Changing a minibinder against a DUF5615 domain-containing protein

Target, a DUF5615 domain-containing protein: MSTKIKFHLDESVNNAIANGLRMRGVDVTTSPEEGLVGASDEQQLAYALSQQRVIFTFDDDFLSLASTGIEHCGIIYTHQQRQPIGKIISDLVLIWECLEPKYMYKNIEFL

Starting binder: QSERERAIKRALEEAEGFDDRARRYVPDILANVVSVEEREFDYKGERIIMIKFTDDKGLSIQLIFREPLQ

Co-folded model of the target and the binder:
């Protein structure tokens, strides 16, 4: 199993975050690139699970889904207005450098 | 025991600054916590403390705290 976290960014997340992560060598997919724009949050989670990806999102509906016990490989959540984009990228890189994918299974990380 | 209680208090205090949905989610998990895992290390001039709380259903939350190096 890979020792590095892979991310999926749902459509709520602007492309600047994906670009910043990729410049640091992080494996990232986005909903527009994967044809998931307009897909339900359940479909986003199912995609990420199938790819063993941690979802990063501004959408708090993912927290409601997580509370049902739905299976996922990790969710990282913050409110869009809480932090500047540079801090978000820095925190995601910190997580990528320091945590293994298995620690994120069914885990919610709050930024 | 007291370390777990202290960690839970830190998490609840941190969650008070979250938006409405996140603020409710954290106490729900913490009410049934069965394990607390803490990692602490230096990163780019700060002490990073990551605390992961896992409940009796295997659901977990993790919070990150940053402290200046002394």
């Amino acid at each position: 199993m890979s020792t590095k976290i892979k991310f999926h960014l749902d459509e709520s997340v602007n492309n600047a975050i994906a670009n910043g992560l990729r410049m640091r060598g992080v494996d990232v997919t986005t909903s527009p690139e994967e044809g998931l724009v307009g897909a339900s949050d359940e479909q986003q989670l199912a995609y990420a699970l199938s790819q063993q990806r941690v979802i990063f999102t501004f959408d708090d509906d993912f927290l409601s889904l997580a509370s049902t016990g739905i299976e996922h490989c990790g969710i990282i959540y913050t409110h869009q207005q809480r932090q500047p984009i540079g801090k978000i990228i820095s925190d995601l890189v910190l997580i990528w450098e320091c945590l293994e994918p298995k620690y994120m299974y069914k885990n919610i990380e709050f930024l | 025991q007291s370390e777990r209680e202290r960690a839970i208090k830190r998490a609840l205090e941190e969650a008070e600054g979250f938006d409405d949905r996140a603020r409710r989610y954290v106490p729900d998990i913490l009410a049934n916590v069965v394990s607390v895992e803490e990692r602490e290390f230096d990163y780019k001039g700060e002490r990073i403390i990551m605390i992961k709380f896992t409940d009796d259903k295997g659901l977990s939350i993790q919070l990150i705290f940053r402290e200046p190096l002394q």

Every structure and binding outcome here comes from a computed prediction of the interface, not from measurement.

1. Binder Tyr25, in helix 2, rests against target Ser67, Ile108 and Phe110. Would the Tyr25→Val candidate bind less well than the starting design? Result: No, it is predicted to bind about as well. Valine touches target Leu63 instead, which suggests that the ring is dispensable. The starting design remains the running best.

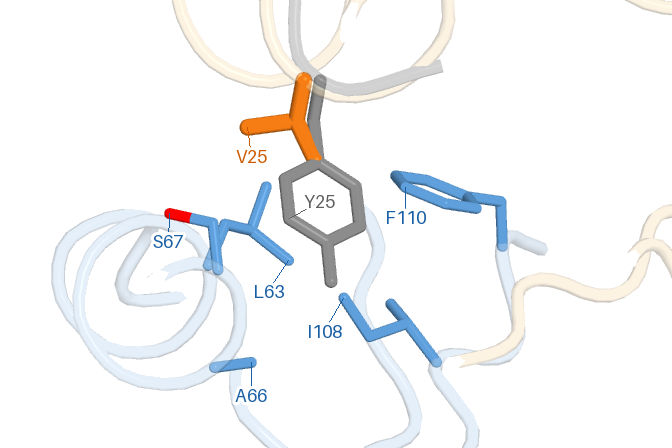
Tyr25→Val by target Leu63, Ser67, Ile108 and Phe110, with the old side chain gray, the new one orange and target residues blue. Here and below, any dashes link polar atoms that lie close in one sampled model; the description keeps to bonds found in a majority of the models.

2. Binder Arg21, in helix 2, forms salt bridges with target Asp60 and Asp61 and contacts Leu63 and Ser64. Had the binder carried Arg21→His, would it hold on more firmly? Result: No, its predicted hold is about the same, and the change is dropped. Histidine keeps hydrogen bonds to target Asp60 and Ser64, and the salt bridges appear unnecessary.

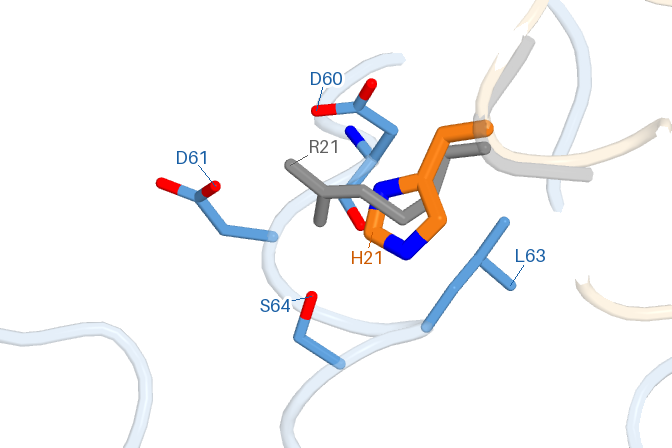
Arg21→His by target Asp60, Asp61, Leu63 and Ser64.

3. Binder Phe18, in the loop between the helices, lies against target Arg82 and Phe110. Would Phe18→Glu strengthen the grip? Result: No, the predicted grip weakens. Glutamate only grazes target Asp60, and neighboring binder residues lose hydrogen bonds to target Arg82 and Tyr77. The phenyl ring probably helps seat this loop.

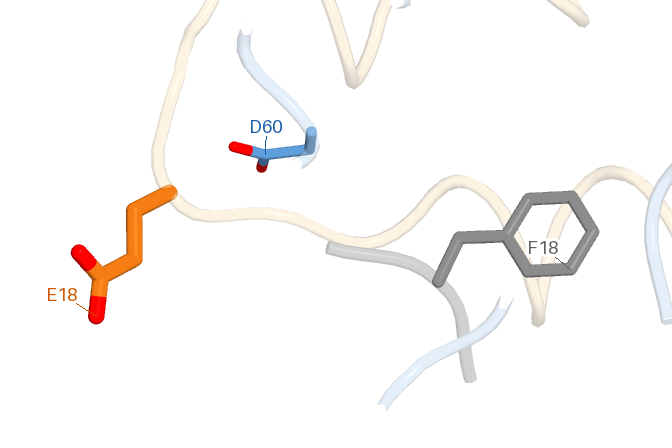
Phe18→Glu by target Asp60, with the old binder overlaid on the new pose.

4. Binder Met50, in strand 2, touches target Leu94. True or false: Met50→Phe makes a weaker binder. Result: False, it is predicted to be stronger, and this candidate becomes the running best. Phenylalanine meets target Ile95, Cys98 and Leu99, and binder Phe41 also reaches that leucine. A broad, rigid ring likely fills this hydrophobic patch better than flexible methionine.

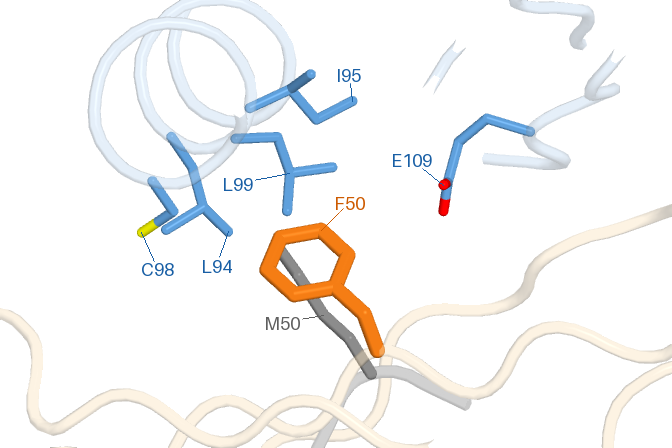
Met50→Phe by target Leu94, Ile95, Cys98 and Leu99.

5. In the new running best, binder Arg21 forms a salt bridge with target Asp60. Would the Arg21→Val candidate bind less well? Result: No, predicted binding is about equal, and arginine stays. Valine touches target Asp60 without pairing with its charge, again suggesting that a positive charge adds little here.

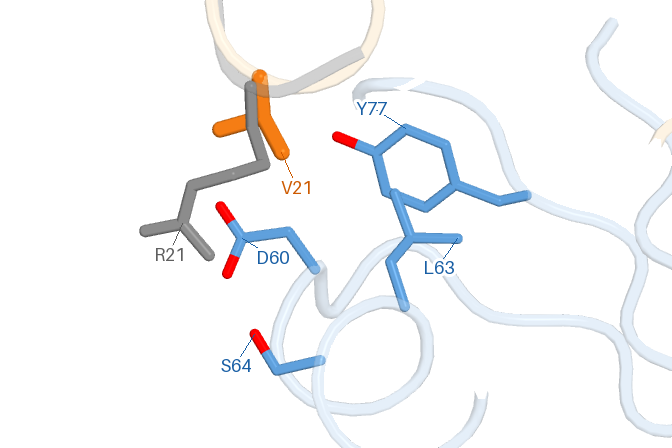
Arg21→Val by target Asp60, Leu63, Ser64 and Tyr77.

6. Binder Ile61, in strand 3, sits against target Phe110. With Ile61→Val, would the binder hold on more firmly? Result: No, the predicted hold is far weaker. Valine still touches the same ring, while binder Gln62 loses a hydrogen bond to target Asn107. The missing methyl group may loosen the packing, but the contacts hardly explain so large a loss.

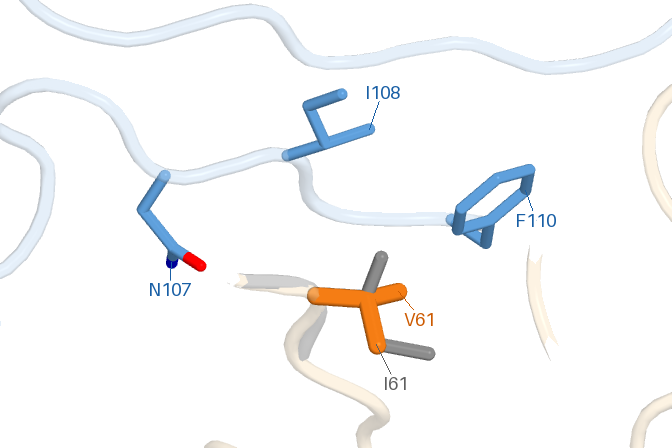
Ile61→Val by target Asn107, Ile108 and Phe110.

7. Binder Tyr25 now lies against target Leu63, Ile108 and Phe110. Would Tyr25→Thr strengthen the grip? Result: No, predicted binding stays roughly where it was, and tyrosine is retained. Threonine only brushes target Leu63 and Phe110, while binder Ile61 gains contact with target Ile108. As with valine at position 25, losing the ring seems to cost little.

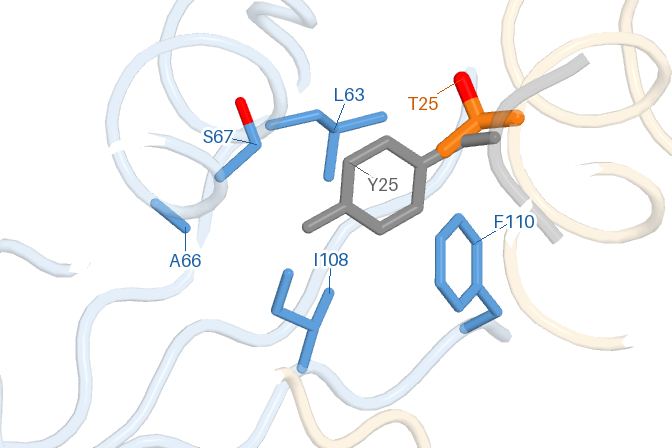
Tyr25→Thr by target Leu63, Ile108 and Phe110.

8. Binder Glu14, in helix 1, has no lasting contact with the target. True or false: Glu14→Arg makes a weaker binder. Result: True, it is predicted to be weaker. Arginine makes no lasting contact either, but the nearby loop rearranges its contacts: binder Phe18 leaves target Phe110, and binder Asp19 trades its hydrogen bond to target Tyr77 for a salt bridge with target Arg82. The charge reversal may act by unsettling this loop.

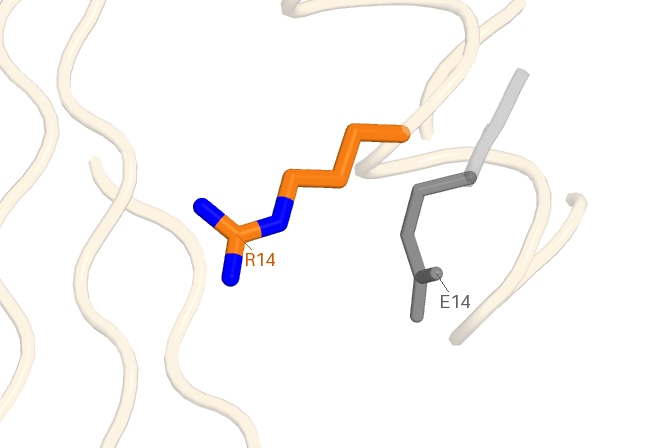
Glu14→Arg, with the old binder overlaid on the new pose and no target residue near enough to draw.

9. Binder Phe18 rests on target Phe110 in the running best. Would the Phe18→Gln candidate bind less well? Result: Yes, it is predicted to bind far less well. Glutamine gives up that packing and forms a hydrogen bond to the backbone of target Leu111. A polar side chain, charged or neutral, appears to be a poor substitute for the ring.

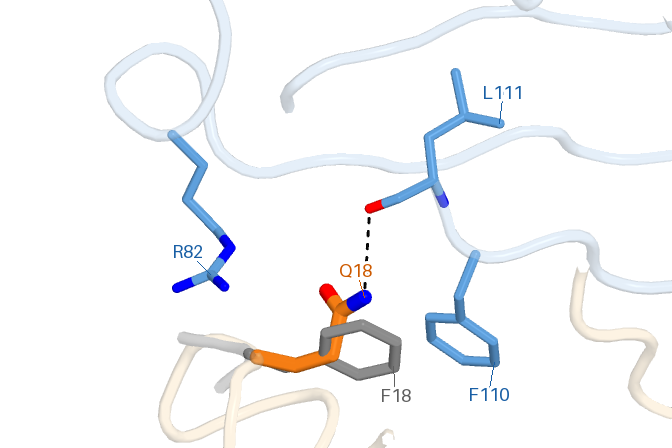
Phe18→Gln by target Arg82, Phe110 and Leu111.

10. Binder Phe18 again starts against target Phe110. Had the binder carried Phe18→Trp, would it hold on more firmly? Result: No, it is expected to hold less firmly. Tryptophan contacts target Arg82 and Phe110, so its own contacts do not explain the loss. The site may suit the size and shape of phenylalanine in particular.

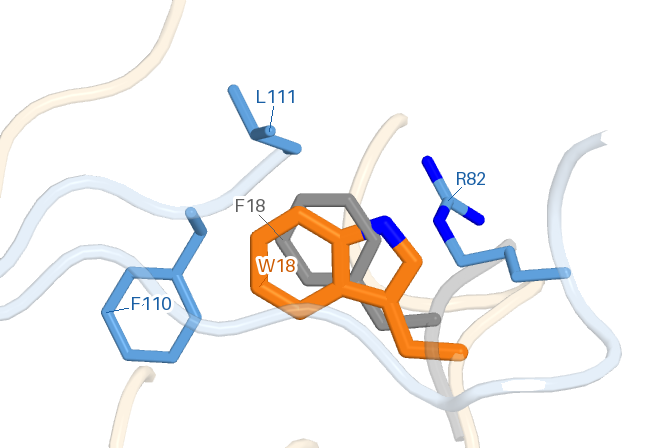
Phe18→Trp by target Arg82, Phe110 and Leu111.

11. Binder Glu37, in strand 1, just grazes target Tyr103. Would Glu37→Tyr strengthen the grip? Result: No, the modelled grip weakens. The new ring does settle against target Tyr103. Binder Gln62 loses its hydrogen bond to target Asn107, but that also happens with the harmless Tyr25→Thr change, so the cause is unclear.

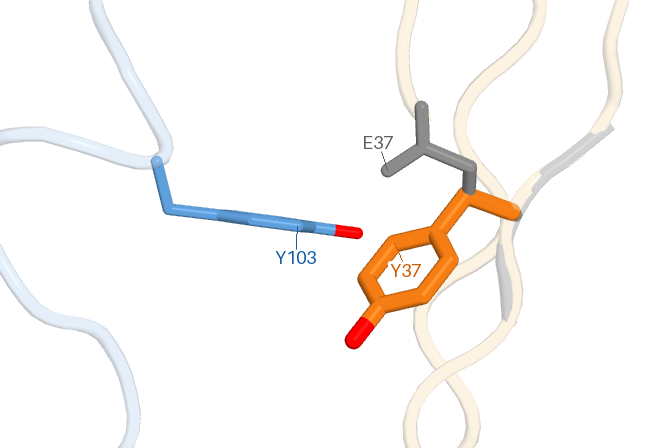
Glu37→Tyr by target Tyr103.

12. Binder Asp19, in the loop before helix 2, hydrogen-bonds to target Tyr77 and touches His79. True or false: Asp19→Thr makes a weaker binder. Result: False; predicted binding barely shifts, and aspartate stays. Threonine only skims those residues, while binder Asp20 and Arg21 gain contacts with target Asp60, which may compensate.

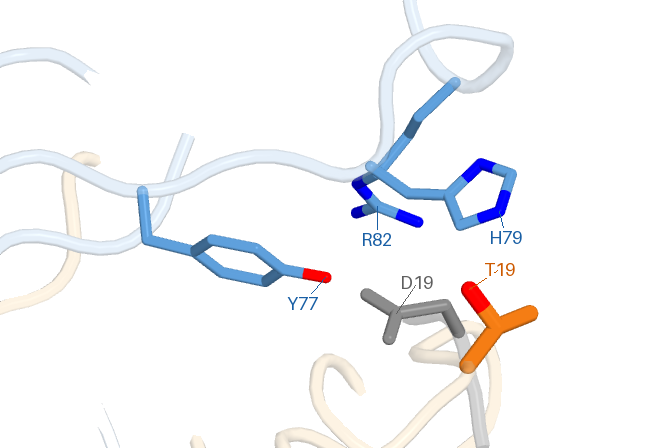
Asp19→Thr by target Tyr77, His79 and Arg82.

13. Binder Val26, in helix 2, touches target Phe110. Would the Val26→Tyr candidate bind less well than the running best? Result: Yes, predicted binding is far weaker. Tyrosine reaches target Leu63, Ser67, Ile108 and Phe110 and hydrogen-bonds to that leucine's backbone, but binder Asp19, Tyr25 and Leu59 lose earlier packing contacts. The bulky ring probably pushes its neighbors out of place.

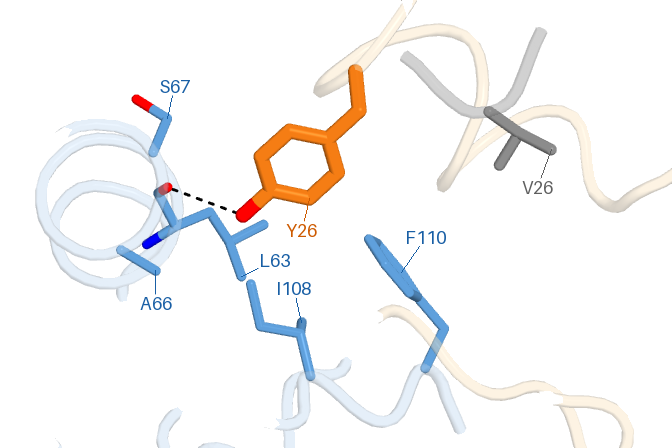
Val26→Tyr by target Leu63, Ser67, Ile108 and Phe110, with the old binder overlaid on the new pose.

14. Binder Ile61 leans on target Phe110. With Ile61→Leu, would the binder hold on more firmly? Result: No, it is predicted to hold less firmly. Leucine keeps that contact, but binder Ser60 loses its backbone hydrogen bond with target Ile108. Since valine also falls short, the strand may need both the bulk of isoleucine and its branching close to the backbone.

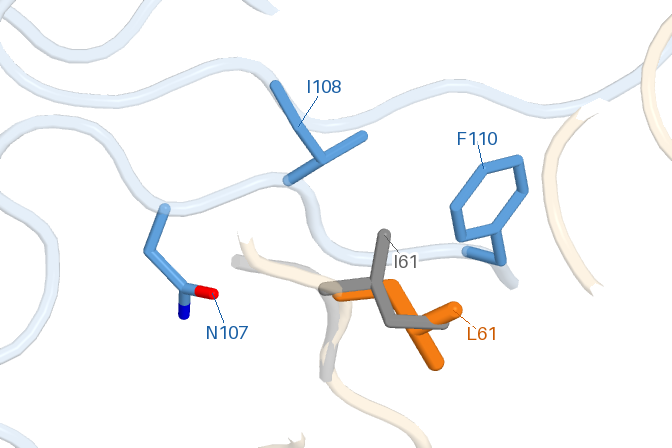
Ile61→Leu by target Asn107, Ile108 and Phe110.

15. Binder Glu13, in helix 1, makes no consistent contact with the target. Would Glu13→Ala strengthen the grip? Result: Yes, predicted binding strengthens, and the change joins Met50→Phe in the running best. Alanine makes no consistent contact either, though binder Tyr43 now touches target Cys98 and binder Ile64 touches target Leu94. Alanine favors helices and may steady the fold, but the contacts give no direct explanation.

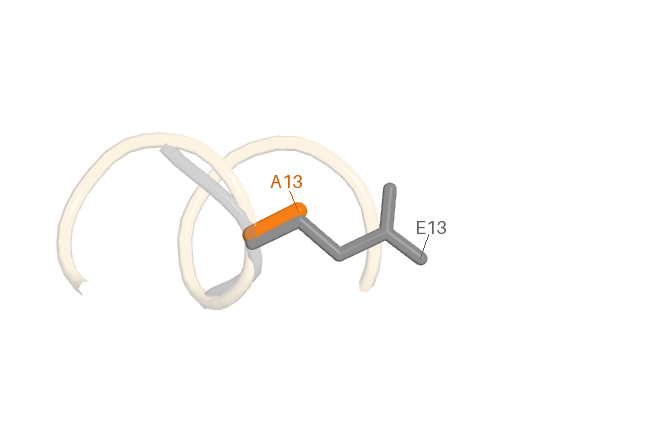
Glu13→Ala, with no target residue near enough to draw.

16. In this running best, binder Ile61 still rests on target Phe110. True or false: Ile61→Val makes it a weaker binder. Result: True, it is again predicted to be far weaker. Valine keeps the contact, while binder Arg21 loses touch with target Leu63 and Ser64. The same outcome in two backgrounds suggests a need for isoleucine's exact shape.

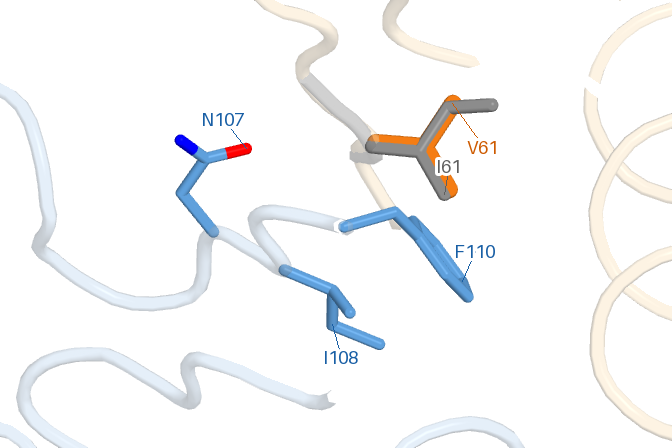
Ile61→Val by target Asn107, Ile108 and Phe110.

17. Binder Phe41, in strand 1, covers target Cys98 and Leu99. Would the Phe41→Ile candidate bind less well? Result: Yes, it is expected to bind far less well. Isoleucine reaches only target Cys98, and binder Phe50 loses contact with target Ile95. The two binder rings probably support each other over this hydrophobic patch.

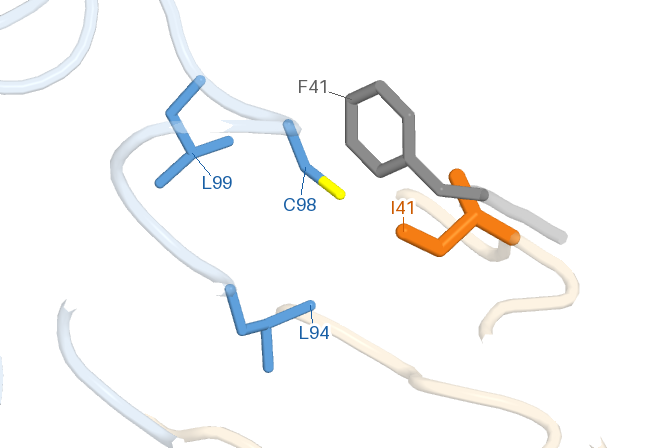
Phe41→Ile by target Leu94, Cys98 and Leu99.

18. Binder Ile64, in strand 3, nestles against target Leu94, Ile95 and Glu109, and its backbone hydrogen-bonds to that glutamate. Had the binder carried Ile64→Trp, would it hold on more firmly? Result: No, the predicted hold is far weaker. Tryptophan keeps target Leu94 and reaches Asp91, Leu111 and the Phe110 backbone, but loses Ile95 and Glu109. It is likely too large for the space isoleucine fills.

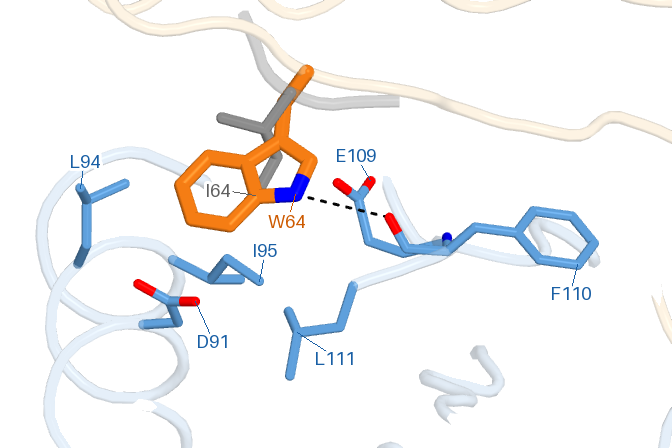
Ile64→Trp by target Asp91, Leu94, Ile95, Glu109, Phe110 and Leu111.

19. Binder Gln62, in strand 3, hydrogen-bonds to target Tyr103, Asn107 and Glu109 and pairs with the backbone of Ile108 and Phe110. Would Gln62→Arg strengthen the grip? Result: No, the computed grip weakens. Arginine keeps the backbone pairing, bonds to the backbone of target Tyr103 and forms a salt bridge with target Glu109, but binder Phe50, Lys52 and Ile64 lose some packing. The charge pair apparently cannot make up for glutamine's neater fit.

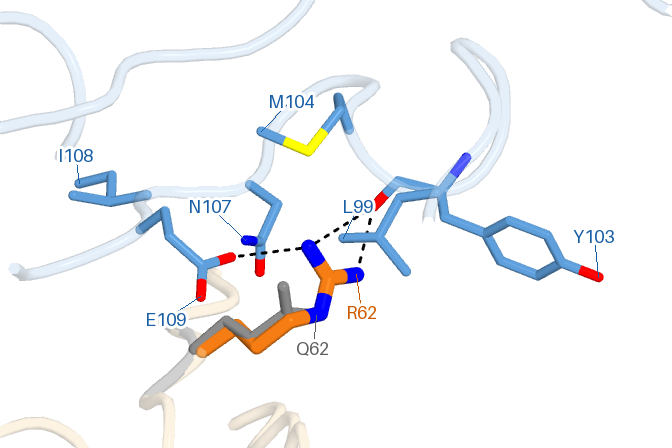
Gln62→Arg by target Leu99, Tyr103, Asn107 and Glu109.

The best design overall carries Met50→Phe and Glu13→Ala. It is predicted to bind far better than the start, and its interface is modelled with confidence.

Final binder: QSERERAIKRALAEAEGFDDRARRYVPDILANVVSVEEREFDYKGERIIFIKFTDDKGLSIQLIFREPLQ

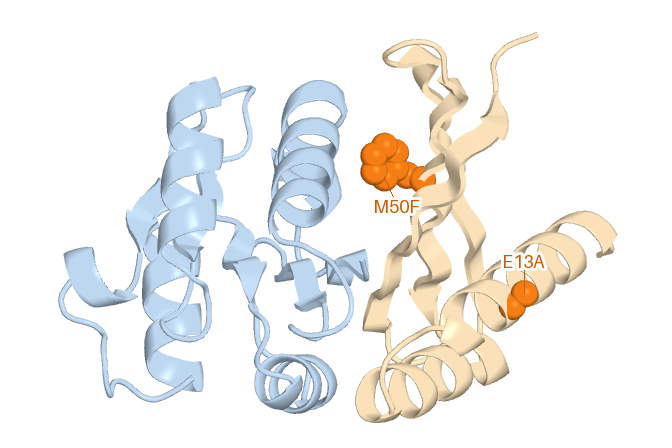
The final complex, with the target pale blue, the binder pale orange and side chains that differ from the start as orange spheres.

What does this target want from a binder? The predictions favor a strand that pairs with the target backbone at Ile108 and Phe110, with isoleucine at binder positions 61 and 64 and a hydrogen-bonding glutamine at 62. On one side, they favor phenylalanines at binder positions 41 and 50 over target Ile95, Cys98 and Leu99. On the other, they favor binder Phe18 and a compact Val26 joining Ile61 around target Phe110. Away from the interface, they prefer alanine to glutamate at binder position 13, and glutamate to arginine at 14.

Binder positions 19, 21 and 25 tolerate the replacements tried, with no predicted gain. The predictions disfavor polar residues or tryptophan at binder position 18, large rings at 26 and 64, tyrosine at 37, isoleucine at 41, arginine at 62, and even close relatives of isoleucine at 61. Overall, they favor side chains that fit their space over those that merely reach more of the target.